The target was a type II toxin-antitoxin system VapC family toxin from Candidatus Bathyarchaeota archaeon.

Target sequence: MNTIVVDASIVAKWYIAEDDSEKAIQIRDAYSSGKITISSPTLLIYEIGSTLTKHPSFTSEDSAAAFKSLLDLGLNLRDFTDPQLLGKIFRISRELQVTFYDATYVALAKEYDAKLITADEGLHNKIKEYCNSQLLSEVKPEELIG

Starting minibinder sequence: MSRRRPRTPAEQRRAVQLSLFWGDIFFEKSRARGDPELRAEARALIDEAAAEADPDDEDILRRIEFQARRV

The two are predicted to dock like this:
Amino acid sequence: MNTIVVDASIVAKWYIAEDDSEKAIQIRDAYSSGKITISSPTLLIYEIGSTLTKHPSFTSEDSAAAFKSLLDLGLNLRDFTDPQLLGKIFRISRELQVTFYDATYVALAKEYDAKLITADEGLHNKIKEYCNSQLLSEVKPEELIG
Amino acid sequence: MSRRRPRTPAEQRRAVQLSLFWGDIFFEKSRARGDPELRAEARALIDEAAAEADPDDEDILRRIEFQARRV
Repeated sequence: MNTIVVDASIVAKWYIAEDDSEKAIQIRDAYSSGKITISSPTLLIYEIGSTLTKHPSFTSEDSAAAFKSLLDLGLNLRDFTDPQLLGKIFRISRELQVTFYDATYVALAKEYDAKLITADEGLHNKIKEYCNSQLLSEVKPEELIG
Repeated sequence: MSRRRPRTPAEQRRAVQLSLFWGDIFFEKSRARGDPELRAEARALIDEAAAEADPDDEDILRRIEFQARRV
């Protein structure tokens, strides 16, 4: 069973209808049906909370419902309190010129030897020579099932 | 006596977003519980979104088509 890493740009599309959001949902569907596993930093939860809070279409009740739905999925969320892993994150951030937050996703993808799916083209371009990164626009969800 | 103001395009898009959002929430719950009533609620919300969507909003239309197909 393949493990993939998704960032907040993917998960936001589960709840907000925008470009390629149907592809993003197909990834969640593959996870929910047991065809893939999804791992991400625990940071993901806070990034989505911020996104839902700021979105003009949602009341606080709507945002809380989406947040509960996300937590109920039971994604494999990883904390980064291990000093060796933190050291890798800092090195990735500096060498690839990405934020510390983005570097947590990259470090996790490397740890699992997993594909990192993102809708952020700028991030993808900075990391694609370092890890197995794929833009959501280029994903064929049926090929994720391995 | 009822008097109705037409929604602005922004208000209409917001309503469609919320229908798709709640349609997704109910669909996910129906999958987790095996509950046909929740699936029917999801279908109704997606049908409402389809009836009200701007025909030129390609992102919304693709999302609607996808959600409609799986319910």

All structures and outcomes described here were predicted by computation, and none was measured in an experiment.

## Trial 1: Asp24

With p.Asp24Gly in its first helix, the design was expected to be a much weaker binder than the parent sequence, at this point the starting design. Asp24 had formed a salt bridge with target Arg28, whereas the mutant could not be placed reliably on the target. Glycine removes the charge and also tends to destabilize helices, so either effect may have contributed.

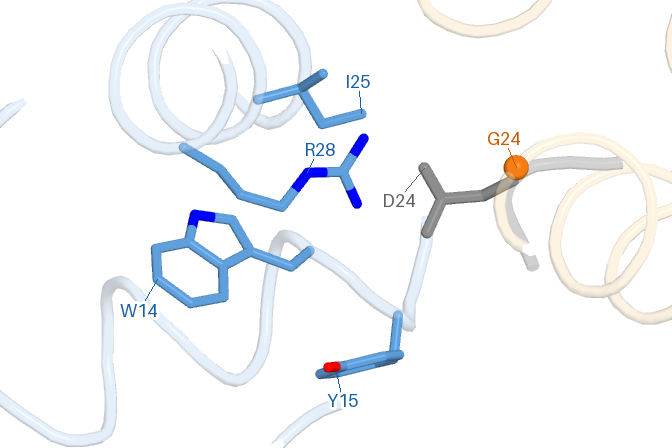
The site of p.Asp24Gly with target Trp14, Tyr15, Ile25 and Arg28, showing the old side chain in gray, the new residue in orange and the target in blue. Each close-up shows one of several predicted models, with close polar atoms joined by dashes; some don't hold up in repeat predictions, and the text doesn't count them.

## Trial 2: Glu28

The mutation p.Glu28Tyr gave a design expected to be a weaker binder. Binder Glu28, also in helix 1, had rested against target Arg28 and paired with its charge, despite lying near the acidic Asp29. The tyrosine variant had no dependable binding mode. The salt bridge was probably worth more than relief from the nearby repulsion.

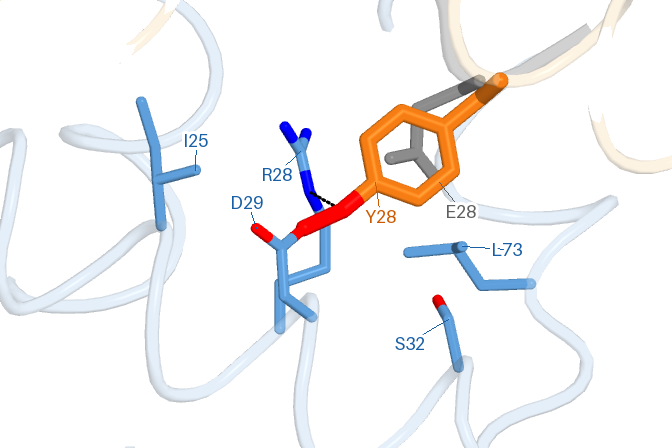
Close-up of p.Glu28Tyr with target Ile25, Arg28, Asp29, Ser32 and Leu73.

## Trial 3: Arg14

After p.Arg14Gln, the design was expected to bind about as well as the parent sequence, which was retained. Arg14 in helix 1 had touched Ser57 in a target loop and hydrogen-bonded to its backbone. Glutamine kept the contact without the bond, suggesting that this bond contributed little.

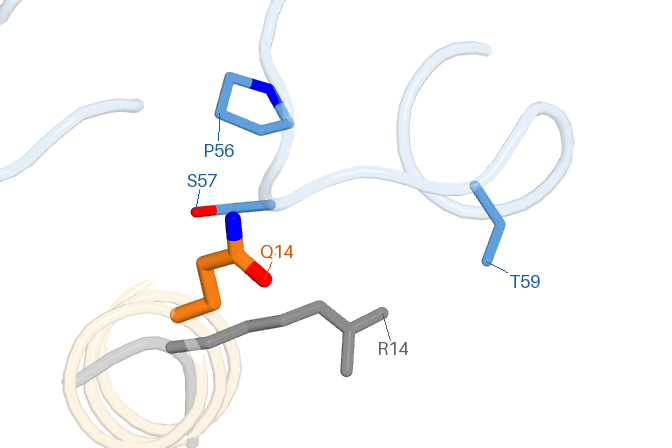
Close-up of p.Arg14Gln with target Pro56, Ser57 and Thr59.

## Trial 4: Asp59

A much stronger binder was expected from p.Asp59Val, in helix 3. Asp59 had lain against the target's loop residues Glu18 and Asp19, hydrogen-bonding to the Asp19 backbone but bringing like charges together. Valine touched both residues without the bond or the charge, so the gain plausibly came from removing repulsion. Binder Arg14 also lost its backbone bond to target Ser57 and gained contact with Pro56. This variant became the parent sequence.

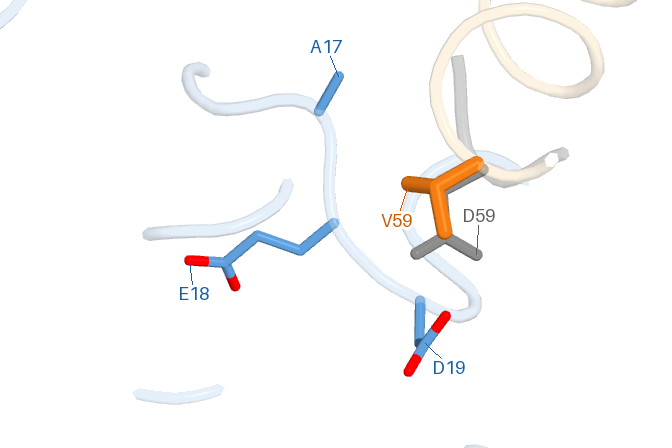
Close-up of p.Asp59Val with target Ala17, Glu18 and Asp19.

## Trial 5: Phe21

The p.Phe21Ile variant was expected to be a weaker binder. Phe21 in helix 1 had nestled among target Tyr15, Phe58, Asp62 and Ala66, and isoleucine no longer reached Asp62. Binder Ile25 gained contact with target Ala65 and Ala66, but binder Arg63 lost its hydrogen bond to the Ile16 backbone. A shorter side chain that branches close to the backbone may have fitted this largely hydrophobic site less well.

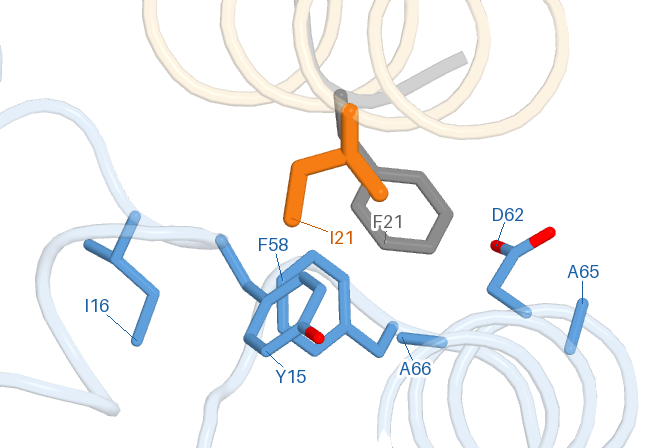
Close-up of p.Phe21Ile with target Tyr15, Ile16, Phe58, Asp62, Ala65 and Ala66.

## Trial 6: Leu18 and Arg70

Together, p.Leu18Ile and p.Arg70Lys were expected to make a weaker binder. In helix 1, Leu18 had touched target Phe58 and Asp62, while isoleucine touched Ser57 and Phe58. In helix 3, lysine reproduced both the salt bridge of Arg70 with target Asp29 and its proximity to the positive Arg28. The visible change was therefore at position 18, although neither mutation was tested alone.

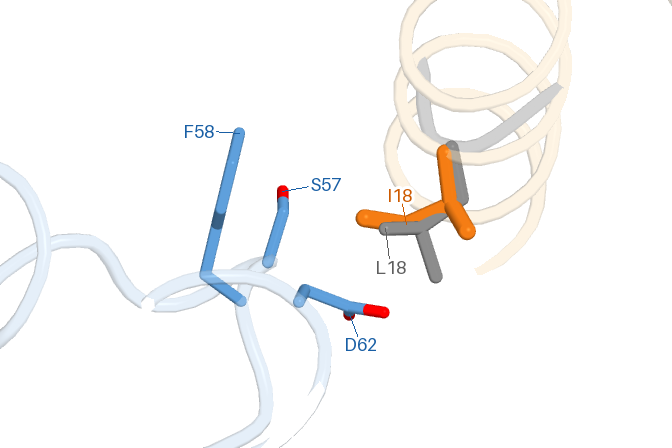
Close-up of p.Leu18Ile with target Ser57, Phe58 and Asp62.

## Trial 7: Arg63

On its own, p.Arg63Gln was expected to produce a much weaker binder. From helix 3, Arg63 had hydrogen-bonded to the backbone of target Lys13, Trp14 and Ile16 and to Ser21, while lying against Ala17 and Ile25. Glutamine kept only the Ala17 contact, and binder Arg14 lost touch with target Pro56. Arginine's long reach and its guanidinium group, which can donate hydrogen bonds in several directions, appeared well suited to this cluster of acceptors.

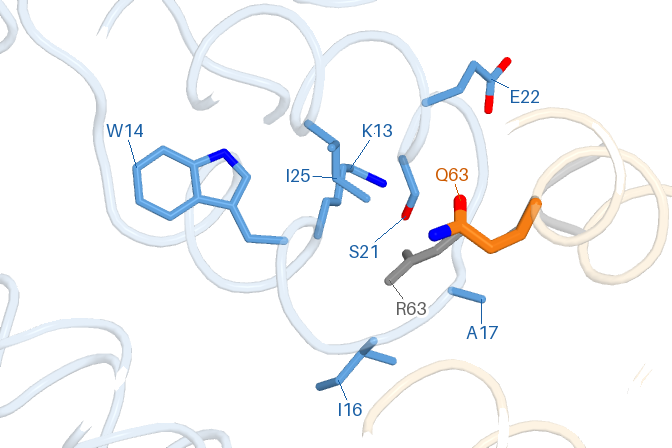
Close-up of p.Arg63Gln with target Lys13, Trp14, Ile16, Ala17, Ser21, Glu22 and Ile25.

## Trial 8: Val59 and Arg70

Combining p.Val59Asp with p.Arg70Asn gave a design expected to be a much weaker binder. Its position on the target was too uncertain to assign contacts. In the parent sequence, Val59 had touched target Glu18 and Asp19, and Arg70 had paired with Asp29. Restoring an acid beside the acidic loop was probably costly, given trial 4, but removing the charge at position 70 may have added to the loss.

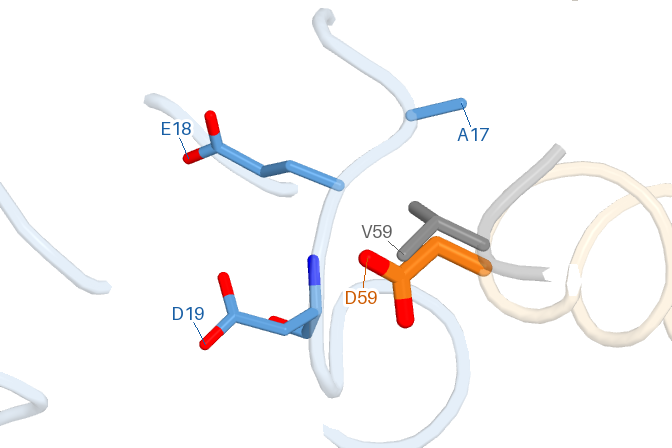
Close-up of p.Val59Asp with target Ala17, Glu18 and Asp19.

## Trial 9: Gln17

Shortening a helix 1 side chain through p.Gln17Asn was expected to yield a weaker binder. Both amides touched target Ala17 and hydrogen-bonded to its backbone, but only glutamine also reached Ile16. The extra methylene group seemed to provide useful packing against this loop, and asparagine's poorer fit to helices may also have mattered.

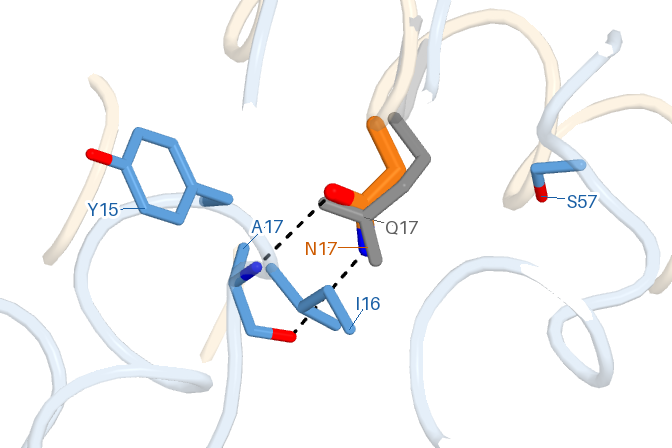
Close-up of p.Gln17Asn with target Tyr15, Ile16, Ala17 and Ser57.

## Trial 10: Phe21 and Arg63

The design carrying p.Phe21Tyr and p.Arg63Tyr was expected to be a much weaker binder. Tyr21 kept the phenylalanine's contacts and added hydrogen bonds to the backbone of target Asp62 and Ala66. Tyr63 lay against target Ala17, Ser21 and Ile25 and made a backbone hydrogen bond with Glu22, but lost the arginine's whole bonding network. Elsewhere, binder Arg70 met target Ile25 and binder Arg14 left Pro56. Trial 7 made the loss of Arg63 the likelier cause, leaving the effect of Tyr21 unresolved.

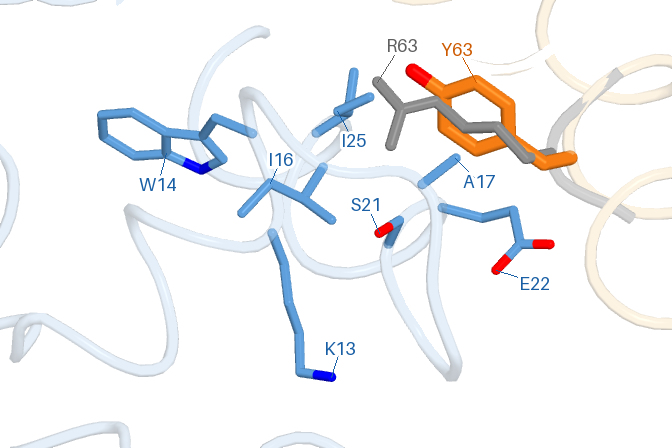
Close-up of p.Arg63Tyr with target Lys13, Trp14, Ile16, Ala17, Ser21, Glu22 and Ile25.

## Trial 11: Phe21

With p.Phe21Met, the design was expected to be a stronger binder. Methionine retained target Tyr15, Phe58 and Asp62 as neighbors but gave up Ala66. Binder Ile25 gained contact with target Ala65 and Ala66, as in trial 5, and binder Trp22 stopped resting against Asp62. The contacts alone did not explain the gain, though a flexible, unbranched chain may have adapted to the site better than phenylalanine or isoleucine. The mutation was carried into the parent sequence.

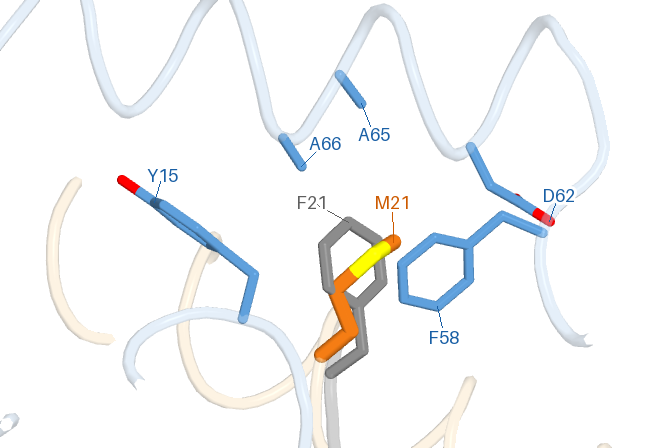
Close-up of p.Phe21Met with target Tyr15, Phe58, Asp62, Ala65 and Ala66.

## Trial 12: Trp22 and Ile25

A stronger binder was expected when p.Trp22Lys and p.Ile25Leu were made together in helix 1. Trp22 had hydrogen-bonded to target Asp62 and touched Ala65, whereas lysine formed a salt bridge with Asp62. Leu25 kept the isoleucine's contacts with target Ala65 and Ala66 and extended to Tyr15. Binder Arg14 also gained a backbone hydrogen bond with target Ser57. Charge pairing and fuller hydrophobic packing were both plausible benefits, but their shares could not be separated. Both mutations entered the parent sequence.

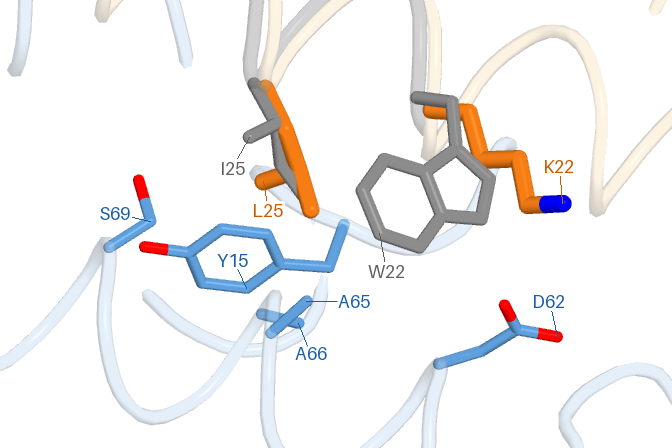
Close-up of p.Trp22Lys and p.Ile25Leu with target Tyr15, Asp62, Ala65, Ala66 and Ser69.

## Trial 13: Glu28

The p.Glu28Asp design was expected to be a weaker binder. Glutamate had packed and formed a salt bridge with target Arg28, while aspartate only grazed Ser69 and Leu73. A new contact between binder Val59 and target Asp19 did not make up for this. Read alongside trial 2, the result suggested that position 28 needed both a negative charge and enough length to deliver it.

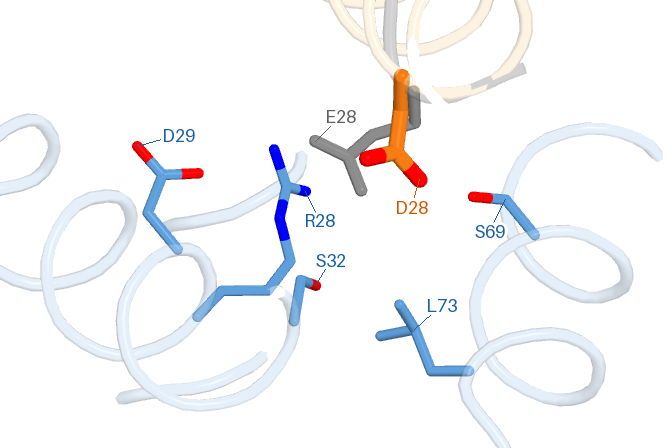
Close-up of p.Glu28Asp with target Arg28, Asp29, Ser32, Ser69 and Leu73.

## Trial 14: Arg31 and Phe66

The pair p.Arg31Tyr and p.Phe66Ile was expected to give a much weaker binder. Arg31 had formed a salt bridge with target Asp29, close to Arg28, whereas tyrosine merely touched Ser32. In helix 3, Ile66 met the same target residues as phenylalanine: Glu22, Ile25 and Gln26. Among other shifts, binder Arg62 lost its salt bridge to target Asp19, binder Met21 lost a regained contact with Ala66, and binder Arg14 lost its bond to Ser57. Lost charge pairs, a smaller side chain at position 66, or both could have been responsible.

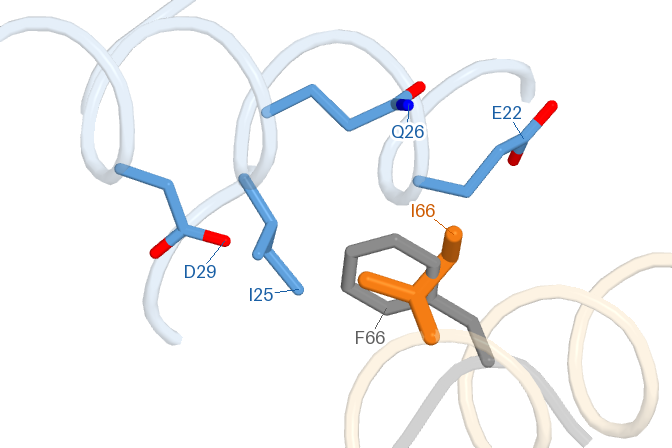
Close-up of p.Phe66Ile with target Glu22, Ile25, Gln26 and Asp29.

## Trial 15: Met21 and Arg70

Introducing p.Met21Trp with p.Arg70Tyr was expected to result in a much weaker binder. Tryptophan added target Ala65 to the methionine's contacts, but binder Leu18 lost Phe58 and binder Leu25 lost Tyr15 and Ala65, as though the large ring had crowded out its neighbors. Tyr70 made no lasting contact, forfeiting the salt bridge to target Asp29. Either mutation could have contributed, and a new contact between binder Gln17 and target Ile16 did not compensate.

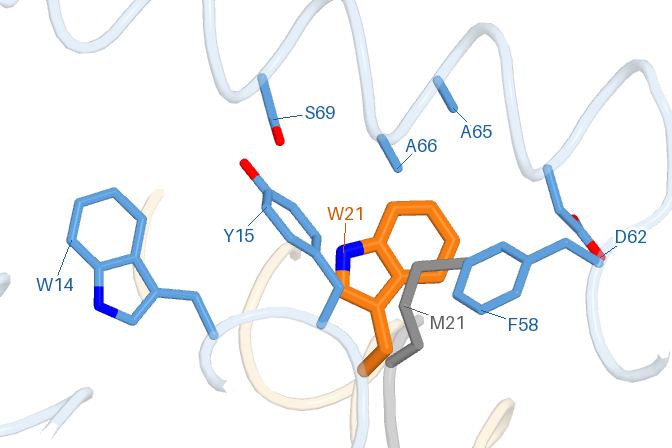
Close-up of p.Met21Trp with target Trp14, Tyr15, Phe58, Asp62, Ala65, Ala66 and Ser69.

## Trial 16: Val59 and Arg63

With p.Val59Ala and p.Arg63Lys, the design was expected to be a much weaker binder. Alanine touched target Glu18 as valine had, and binder Ile60 gained contact with Ala17. Lysine lay against target Ala17, Ser21 and Ile25 but, of the arginine's hydrogen bonds, kept only that to the Trp14 backbone. Positive charge alone appeared insufficient at position 63, although a cost from the smaller Ala59 could not be excluded.

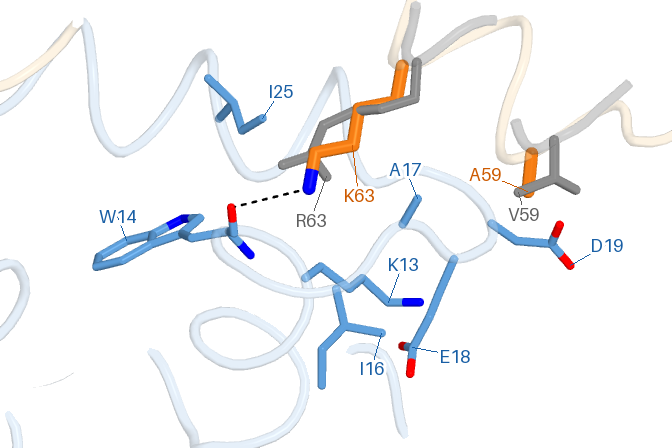
Close-up of p.Val59Ala and p.Arg63Lys with target Lys13, Trp14, Ile16, Ala17, Glu18, Asp19 and Ile25.

## Trial 17: Arg70

Reversing a charge through p.Arg70Glu was expected to make a weaker binder. Arg70 had paired with target Asp29 while sitting near Arg28. Glutamate formed no bridge to Arg28 and instead brought its negative charge close to Asp29, and binder Arg62 lost its salt bridge to target Asp19. Of the adjacent target charges, Asp29 seemed to be the one that mattered to this position.

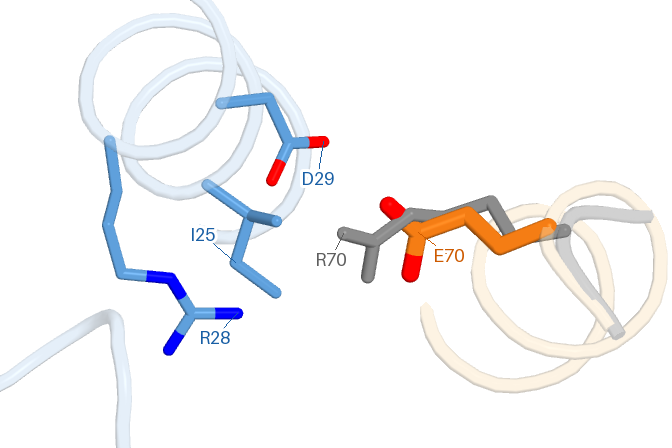
Close-up of p.Arg70Glu with target Ile25, Arg28 and Asp29.

## The resulting design

The best design came from trial 12 and carried p.Phe21Met, p.Trp22Lys, p.Ile25Leu and p.Asp59Val. It had a confidently modelled interface and was expected to be a much stronger binder than the starting design.

Final sequence: MSRRRPRTPAEQRRAVQLSLMKGDLFFEKSRARGDPELRAEARALIDEAAAEADPDDEVILRRIEFQARRV

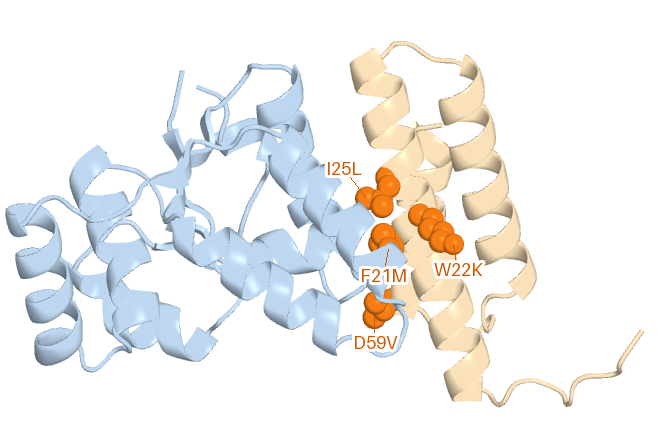
The whole final complex, with the target in pale blue, the binder in pale orange and the side chains that differ from the start as orange spheres.

## What the predictions favored

In binder helix 3, the predictions favored arginine at position 63, bonding to target Ser21 and the backbone of Lys13, Trp14 and Ile16. Every design that replaced it was expected to bind much more weakly. At position 59, they favored valine over an acid beside target Glu18 and Asp19. Binder Arg62, paired with target Asp19 and Glu22, and binder Phe66, against Glu22, Ile25 and Gln26, completed this face, though neither was tested alone.

In helix 1, they favored flexible methionine at position 21, flanked by leucines at 18 and 25, over the target patch around Tyr15, Phe58 and Ala66. Lysine at 22, facing target Asp62, was supported only jointly with Leu25. Glutamine was preferred to asparagine at 17, while position 14 tolerated glutamine in place of arginine.

Around target Arg28 and Asp29, the favored arrangement set binder Asp24 and Glu28 against the arginine, and binder Arg70 and, less certainly, Arg31 against the aspartate. The predictions argued against acids at 59 or 70, glycine at 24, isoleucine and possibly tryptophan at 21, and shortening side chains that only just reached their partners.